# Mutational analysis of a minibinder against a 3-keto-disaccharide hydrolase domain-containing protein

The target is a 3-keto-disaccharide hydrolase domain-containing protein from Planctomycetia.

Target sequence: MTTFKQSLLCISTLCVVLTCHVTESHAAERKVKPTRWRDLFDGETLDGWEKTNYGGEGEVEIKDGQLLLNFGYSMTGVTYQSDDLPKTNYEIRATVLKIDGNDFFCAATFPVADSHCSFIAGGWGGAVTGLSSIDGQDASENETTGYQNFPSGKWYKVKIRVEPHLIQCWINGKQVVYQNILDRKITTRNEVNLNKPLGFATWETKAAYKSIQIRQLNVK

Starting minibinder sequence: GKEIFYFLGYRIELEIFDVKLRGKNYKAFVYEVKDDDRLILRVIVKVRVGEDGSERIAAVEVSTFVEEVKDLEELVDEAIEETERLI

Co-folded model of the target and the binder:
């Protein structure tokens, strides 16, 4: 891994931390042939899912074809209950409505090889996007950190692609994460451990999920 | 909203967010660098905002969206310098 380093003259009151990870170039990209999308949420029941028992969770309801995560005192979420998940070379996507709140309306926890990672949308007061955690640093303070406005009353399409050395994320088709994970320690924050191996959570925020889908990437 | 400027032929879009991280107030200066409408680089300059309204650069975070960014050092430097002019 090549580290980009920029030297700055340090004034006694200035603390500038420059972190850059430069991916080594590859001569050719691998071809990816995805399978059809498979629904993990049937729109009518919690079959395959359980309400996650964080200890202060809000109600989880199914209404009008939507999985509703109500306000919690802090987290409300659901955890996938089957052991049929791929651990790499897959995509997961969800279509989620932010109804109300000022923190993440989507914390998606997903497999990454023999570990797990979370993609956060709307964290830390409503704007933070990114992965938690890379080398112990959460979405607010690693190189995947981004910022975006998330007005309530809108649907957001979240897509996560996991490959052996790369995690990519999109929100409404805009790419927000392109992260080389070779030789990186990928973990989760303790708060989402109950969402392993796959789960979706909110933090003091009400949201509705109308689809949760997965597909495999047949890499040849 | 967004401010747009050009540097070395790249379109750079700046948006500033007020954020509170671990009890501390920041402004996040988010520079999205595009080459022919393709996002290639995001530079985030985190500015610490003191209780007296003072502002100083506290961190710079760099994320690439392509395997190779030709003018990486220059683009990061420009983001830092632009932030210094605005604070």
């Amino acid at each position: 891994m090549t580290t980009f380093k920029q030297s700055l003259l340090c004034i006694s009151t200035l603390c500038v931390v420059l972190t850059c990870h430069v991916t080594e170039s590859h001569a050719a990209e691998r071809k990816v042939k995805p399978t059809r999308w498979r629904d993990l949420f049937d729109g009518e029941t919690l079959d395959g899912w359980e309400k996650t028992n964080y200890g202060g969770e809000g109600e989880v309801e199914i209404k009008d074809g939507q999985l509703l995560l109500n306000f919690g005192y802090s987290m409300t979420g659901v955890t996938y209950q089957s052991d049929d998940l791929p651990k790499t070379n897959y995509e997961i996507r969800a279509t989620v409505l932010k109804i109300d709140g000022n923190d993440f309306f989507c914390a998606a926890t997903f497999p990454v090889a023999d570990s797990h990672c979370s993609f956060i949308a709307g964290g830390w007061g409503g704007a933070v996007t990114g992965l938690s955690s890379i080398d112990g640093q959460d979405a607010s303070e690693n190189e995947t950190t981004g910022y975006q406005n998330f007005p309530s009353g809108k649907w957001y399409k979240v897509k996560i692609r996991v490959e052996p050395h790369l995690i990519q994320c999109w929100i409404n088709g805009k790419q927000v994460v392109y992260q080389n994970i070779l030789d990186r320690k990928i973990t989760t924050r303790n708060e989402v451990n109950l969402n392993k191996p796959l789960g979706f959570a909110t933090w003091e925020t009400k949201a509705a999920y109308k689809s949760i889908q997965i597909r495999q990437l047949n890499v040849k | 909203g967004k401010e747009i400027f050009y540097f070395l032929g790249y379109r750079i879009e700046l948006e500033i967010f007020d954020v509170k991280l671990r009890g501390k107030n920041y402004k996040a200066f988010v520079y999205e660098v595009k080459d022919d409408d393709r996002l290639i680089l995001r530079v985030i300059v985190k500015v610490r905002v003191g209780e007296d309204g003072s502002e100083r650069i506290a961190a710079v975070e760099v994320s690439t969206f392509v395997e190779e960014v030709k003018d990486l050092e220059e683009l990061v430097d420009e983001a830092i310098e632009e932030t210094e002019r605005l604070i």

All structures and effects on binding described here are computed, and none is measured.

## Design 1: p.Glu67Gln/p.Asp77Gly

The predicted effect of p.Glu67Gln/p.Asp77Gly is neutral, so the starting sequence remains the incumbent, the best design so far. In a binder loop, Glu67 lies near the like-charged target Glu29, whereas Gln67 grazes target His26 in a shifted pose. Helix position 77 makes no lasting contact either way. Removing the possible repulsion brings no evident benefit.

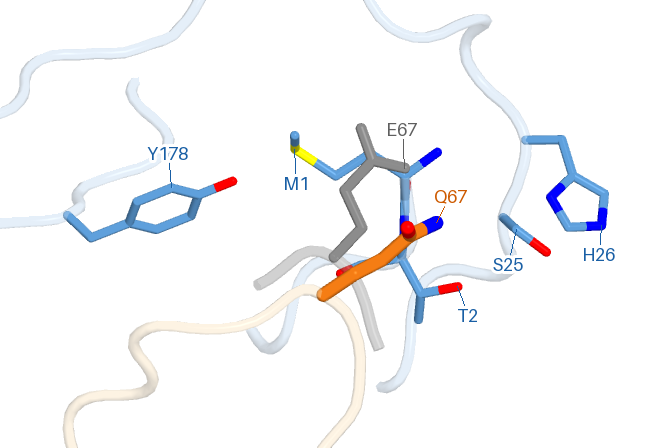
Mutation p.Glu67Gln, with the old side chain in gray, the new in orange and target residues, including His26 and Tyr178, in blue. Only one of the repeated predictions is pictured each time, with dashes for its possible hydrogen bonds; the text goes by what most predictions agree on, which may be fewer bonds.

## Design 2: p.Arg22Lys/p.Val60Phe

The pair p.Arg22Lys/p.Val60Phe brings a large predicted loss. The incumbent's loop residue Arg22 forms salt bridges with target Asp138 and Glu141 and a hydrogen bond with target Ser140, while its Val60 skims target Val16. The variant cannot be placed reliably, leaving the cause uncertain: lysine may not reproduce arginine's network, or phenylalanine may crowd strand 5.

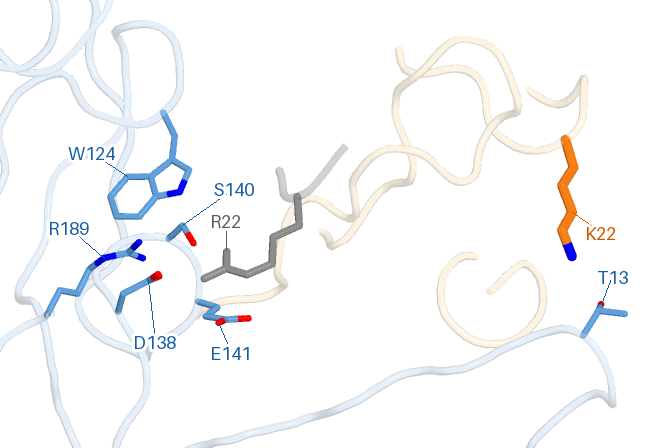
Mutation p.Arg22Lys overlaid on the incumbent's pose, near target Asp138, Ser140 and Glu141.

## Design 3: p.Val62Arg/p.Asp77Leu

With p.Val62Arg/p.Asp77Leu, the design is expected to be a much weaker binder. Binder Val62, in strand 5, rests against target Cys20, a nonpolar contact that may not suit a long, charged arginine. No dependable pose emerges, however, and the helix mutation could also contribute.

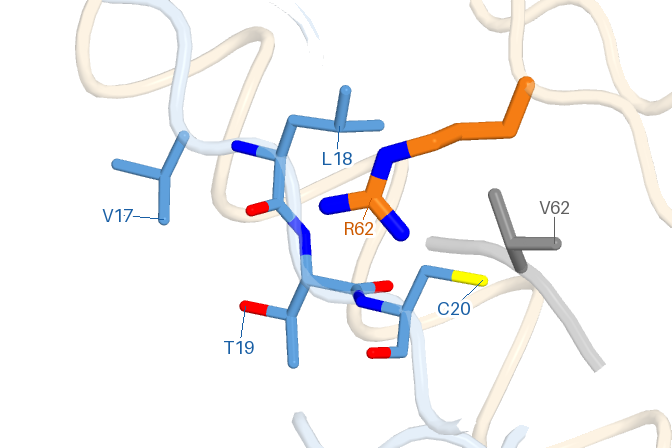
Mutation p.Val62Arg overlaid on the incumbent's pose, beside target Val17 to Cys20.

## Design 4: p.Arg42Glu/p.Glu67Asp

The mutations p.Arg42Glu/p.Glu67Asp weaken the modelled interaction. From strand 4, binder Arg42 hydrogen-bonds to the backbone of target Thr144, Thr145 and Val176. Glutamate cannot donate such bonds, a plausible cause of the loss. Neither new residue holds a contact, and the binder shifts, forming backbone bonds elsewhere but losing the salt bridge from its Glu32 to target Lys174.

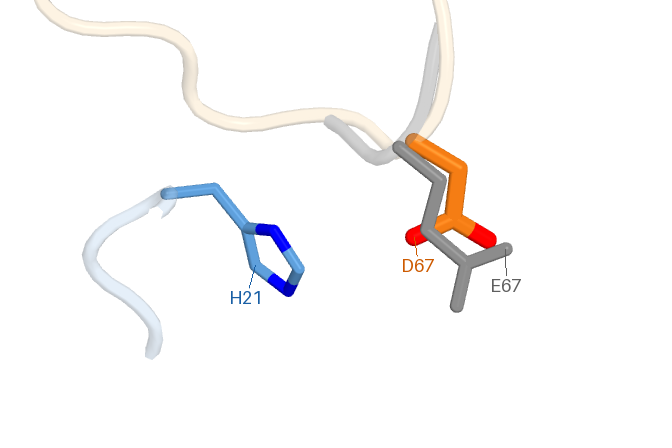
Mutation p.Glu67Asp near target His21, with the old binder overlaid on the new pose.

## Design 5: p.Glu15Lys/p.Lys46Arg

For p.Glu15Lys/p.Lys46Arg, the predicted effect is negative. In strand 4, binder Arg46 keeps lysine's hydrogen bond to the target Ser140 backbone and adds one to target Tyr147. Two losses may outweigh this addition: the bond from binder Glu15, in strand 2, to target Asn149, and that from binder Arg22 to target Ser140.

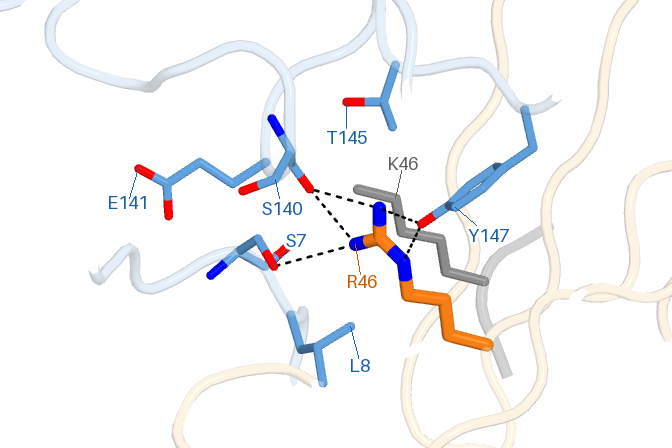
Mutation p.Lys46Arg with target Ser140, Glu141 and Tyr147.

## Design 6: p.Arg22Glu/p.Glu61Tyr

Introducing p.Arg22Glu/p.Glu61Tyr leaves predicted binding about the same. Binder Glu22 loses all of arginine's contacts. In strand 5, Tyr61 packs against target Glu141, Asn142 and Glu143, a loop that binder Glu61 only brushes. A gain at one position may offset a loss at the other.

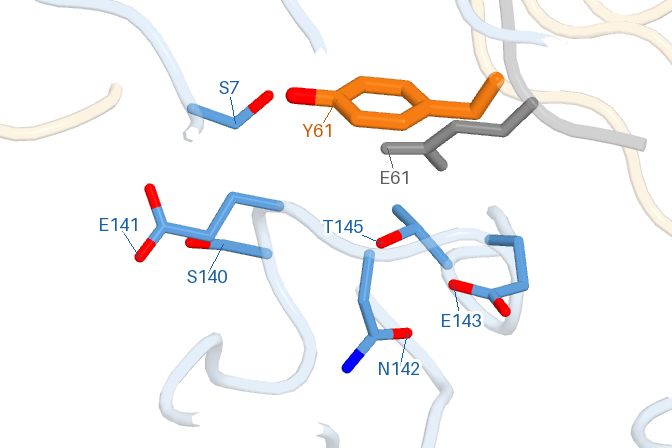
Mutation p.Glu61Tyr beside target Glu141, Asn142 and Glu143.

## Design 7: p.Glu61Phe/p.Glu78Lys

The pair p.Glu61Phe/p.Glu78Lys yields a predicted gain and becomes the incumbent. Binder Phe61 lies against target Glu141, while helix position 78 has no stable contact before or after. Replacing a carboxylate with an aromatic ring beside this acidic loop plausibly helps, even though binder Lys46 and Ser63 lose their bonds to the target backbone.

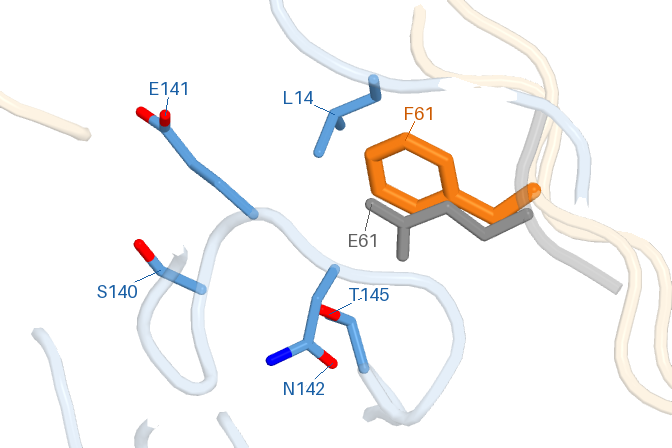
Mutation p.Glu61Phe with target Ser140, Glu141 and Asn142.

## Design 8: p.Ala28Tyr/p.Phe61Glu

With p.Ala28Tyr/p.Phe61Glu, the modelled interface deteriorates sharply. Restoring binder Glu61 removes the packing on target Glu141. In strand 3, Tyr28 meets target Tyr147 as alanine does, but the binder moves and its Leu21 leaves target Trp124. Both the lost ring at 61 and the added bulk at 28 may matter.

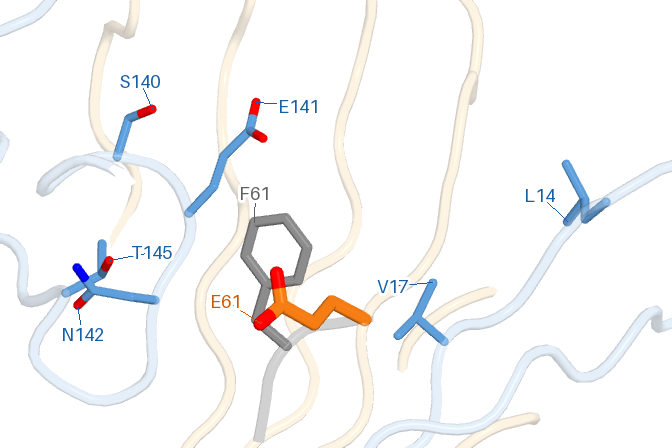
Mutation p.Phe61Glu with target Val17, Glu141 and Asn142.

## Design 9: p.Glu32Phe/p.Glu84Leu

The predicted effect of p.Glu32Phe/p.Glu84Leu is strongly negative. Binder Glu32, in strand 3, forms a salt bridge with target Lys174 that phenylalanine cannot make, whereas the helix residue Glu84 has no regular target partner. The missing charge pair is a reasonable suspect, but the variant's pose is too uncertain to confirm this.

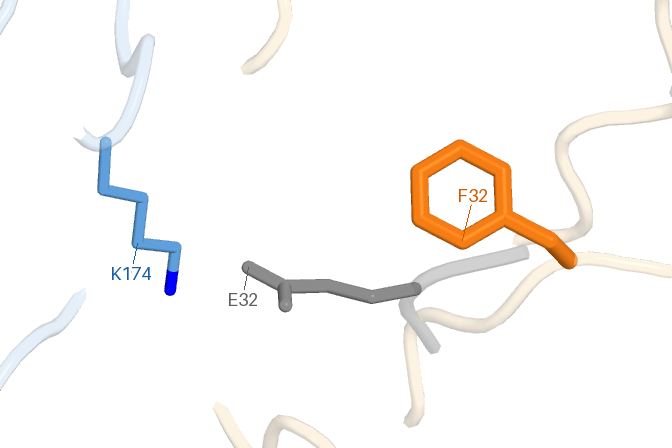
Mutation p.Glu32Phe overlaid on the incumbent's pose, beside target Lys174.

## Design 10: p.Glu68Tyr/p.Ile80Met

Under p.Glu68Tyr/p.Ile80Met, the modelled interaction is essentially unchanged. In the binder's helix, Met80 gives up isoleucine's contact with target Phe4, and loop position 68 stays disengaged. Binder Phe61 gains packing on target Asn142, so the lost contact may be either compensated or unimportant.

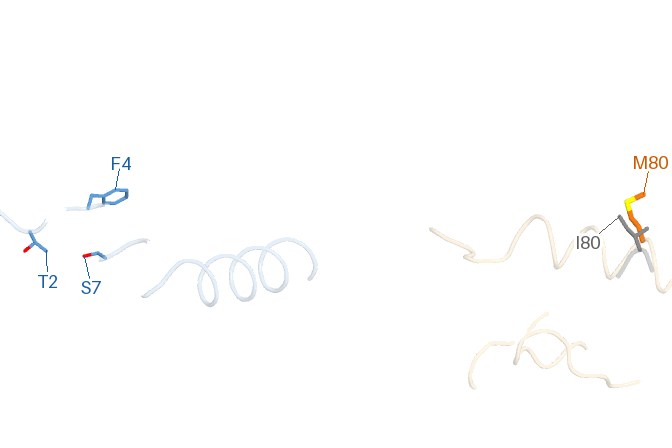
Mutation p.Ile80Met with target Thr2, Phe4 and Ser7.

## Design 11: p.Lys34Tyr/p.Lys46Gln

The design carrying p.Lys34Tyr/p.Lys46Gln is expected to be a stronger binder and takes over as incumbent. Binder Gln46 hydrogen-bonds to target Tyr147, replacing lysine's marginal contact with target Ser140, while Tyr34 in strand 3 just reaches target Lys174. As the pose shifts, binder Phe17 meets target Ala127 and binder Ser63 regains its bond to the target Glu143 backbone. Glutamine's neutral amide seems the likelier contributor.

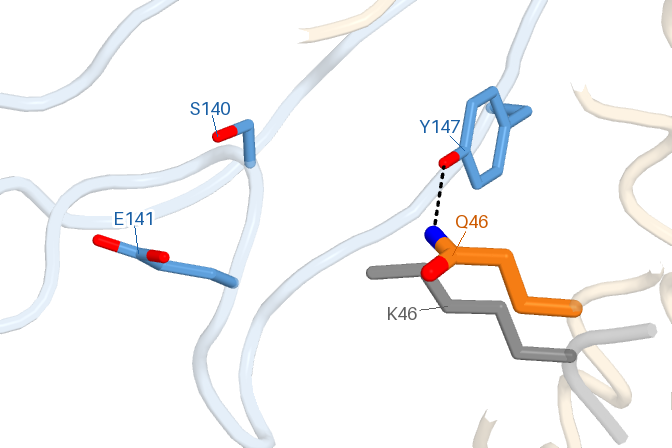
Mutation p.Lys46Gln with target Ser140, Glu141 and Tyr147.

## Design 12: p.Lys2Ile/p.Val45Ile

The mutations p.Lys2Ile/p.Val45Ile give neither a predicted gain nor a loss. Binder Ile2 removes a positive charge near target Lys174, and position 45 in strand 4 holds no target contact in either form. As in design 1, relieving a like-charge pairing in a loop appears to count for little.

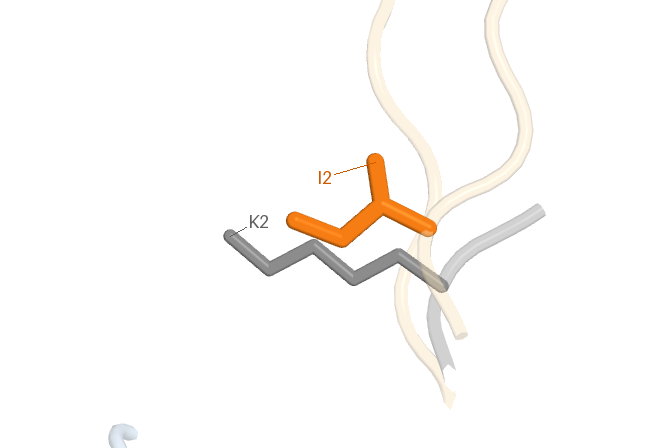
Mutation p.Lys2Ile, with no target residue near enough to draw.

## Design 13: p.Glu15Trp/p.Phe65Met

With p.Glu15Trp/p.Phe65Met, predicted binding stays level. Binder Trp15 loses the hydrogen bond to target Asn149, suggesting that this bond alone does not explain design 5. The binder's loop residue Phe65 covers target Gln175 to Tyr178; Met65 packs only on Val176 of that stretch but adds a backbone hydrogen bond to Gln175, which may compensate.

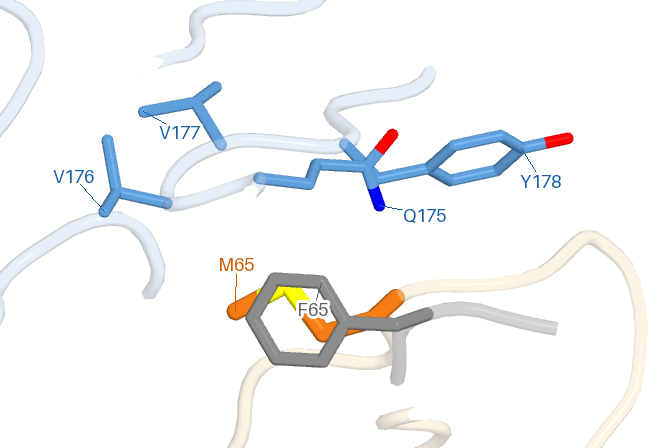
Mutation p.Phe65Met beside target Gln175 to Tyr178.

## Design 14: p.Val19Thr/p.Ala59Ser

The predicted effect of p.Val19Thr/p.Ala59Ser is neutral. In strand 2, binder Thr19 retains valine's packing on target Tyr147, probably because the two side chains share a branched shape. Binder position 59 engages the target with neither residue.

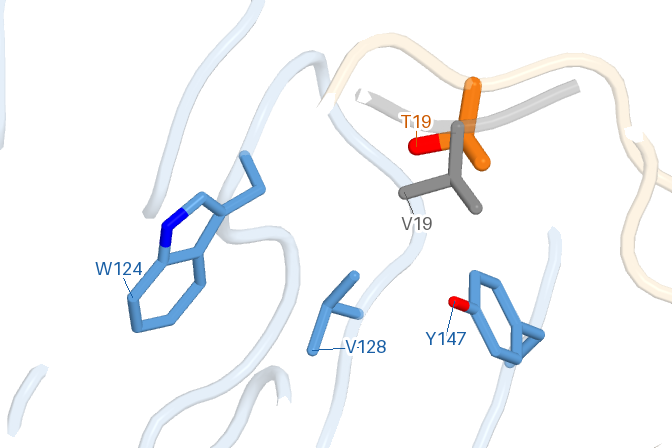
Mutation p.Val19Thr with target Trp124, Val128 and Tyr147.

## Design 15: p.Gln46His/p.Glu84Arg

With p.Gln46His/p.Glu84Arg, the modelled interface improves, and both mutations enter the incumbent. Binder His46 preserves the hydrogen bond to target Tyr147, helix position 84 still lacks a partner, and binder Ser63 loses its bond to target Glu143. These contacts do not explain the gain.

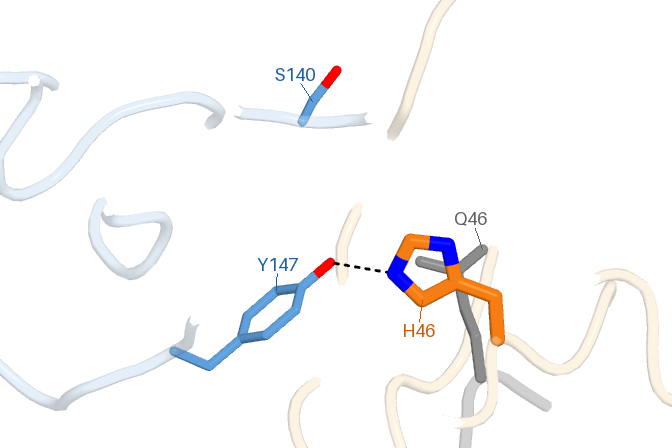
Mutation p.Gln46His with target Ser140 and Tyr147.

## Design 16: p.Arg22Val/p.Glu81Val

After p.Arg22Val/p.Glu81Val, the modelled interaction gets weaker. Binder Val22, short and uncharged, cannot maintain arginine's salt bridge with target Glu141. Since helix position 81 makes no persistent contact either way, the broken bridge is the more direct explanation.

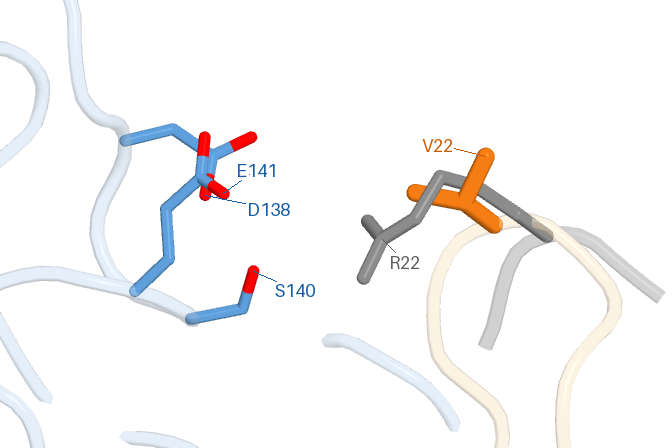
Mutation p.Arg22Val near target Asp138, Ser140 and Glu141.

## Design 17: p.Tyr34Lys/p.Arg84Glu

The reversions p.Tyr34Lys/p.Arg84Glu leave the modelled interaction about as strong, and the incumbent stands. Only the faint contact between binder Tyr34 and target Lys174 disappears. Because both companions of the mutations at binder position 46 are undone without evident cost, that position probably accounts for the gains in designs 11 and 15.

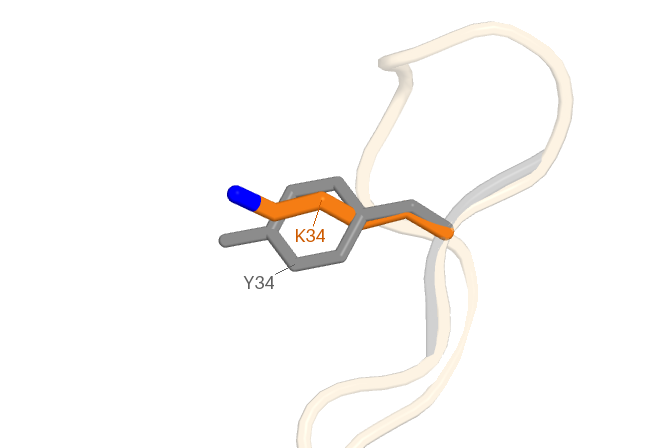
Mutation p.Tyr34Lys, with the old binder overlaid on the new pose and no target residue near enough to draw.

## Design 18: p.Ile44Tyr/p.Asp77His

The pair p.Ile44Tyr/p.Asp77His produces a large predicted loss. Binder Ile44, in strand 4, sits on target Gly146 and Tyr147. Tyrosine keeps the first contact but trades the second for packing and a hydrogen bond at target Thr145, whose backbone loses its bond from binder Arg42. With helix position 77 still out of contact, the bulkier residue at 44 is the likelier cause.

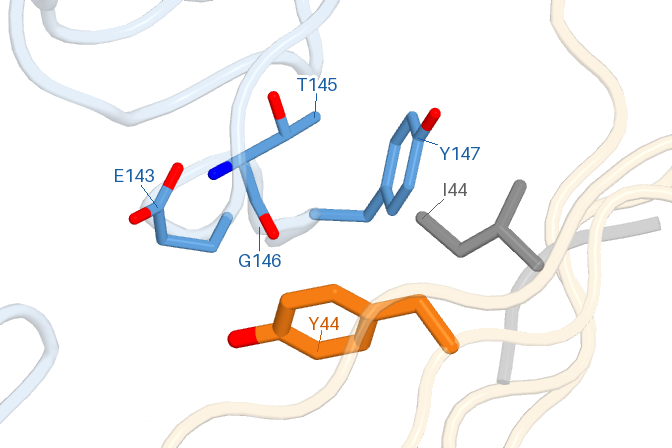
Mutation p.Ile44Tyr with target Thr145, Gly146 and Tyr147.

## The resulting design: p.Lys34Tyr/p.Lys46His/p.Glu61Phe/p.Glu78Lys/p.Glu84Arg

Design 15 is the best overall. Its interface is modelled with confidence, and it is expected to be a much stronger binder than the starting design.

Final sequence: GKEIFYFLGYRIELEIFDVKLRGKNYKAFVYEVYDDDRLILRVIVHVRVGEDGSERIAAVFVSTFVEEVKDLEELVDKAIEETRRLI

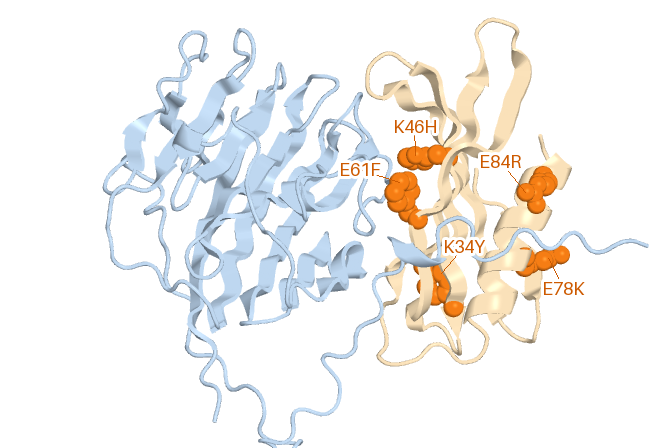
The final complex, with the target in pale blue, the binder in pale orange and side chains that differ from the start as orange spheres.

## What the target asks of a binder

The predictions favor a largely nonpolar sheet face around target Tyr147, built from binder Phe17, Val19, Ala28, Val30 and Ile44, with threonine tolerated at 19. Binder position 46 does best with histidine, followed by glutamine, each hydrogen-bonded to that tyrosine. Arginine makes this bond too, but in a design predicted to be weaker, so the bond alone is no guarantee.

Around this patch, the models favor an aromatic residue at binder position 61 against target Glu141 and Asn142, and accept phenylalanine or methionine at 65 against target Val176. They also favor keeping three charged binder residues: Arg42 for the target backbone, Arg22 for target Glu141 and Glu32 for target Lys174.

Changes to avoid, judging by the predicted losses, are removing those charges, restoring glutamate at binder position 61, and placing bulky residues at 28, 44, 60 or 62. Because mutations come in pairs, each of these assignments remains an inference.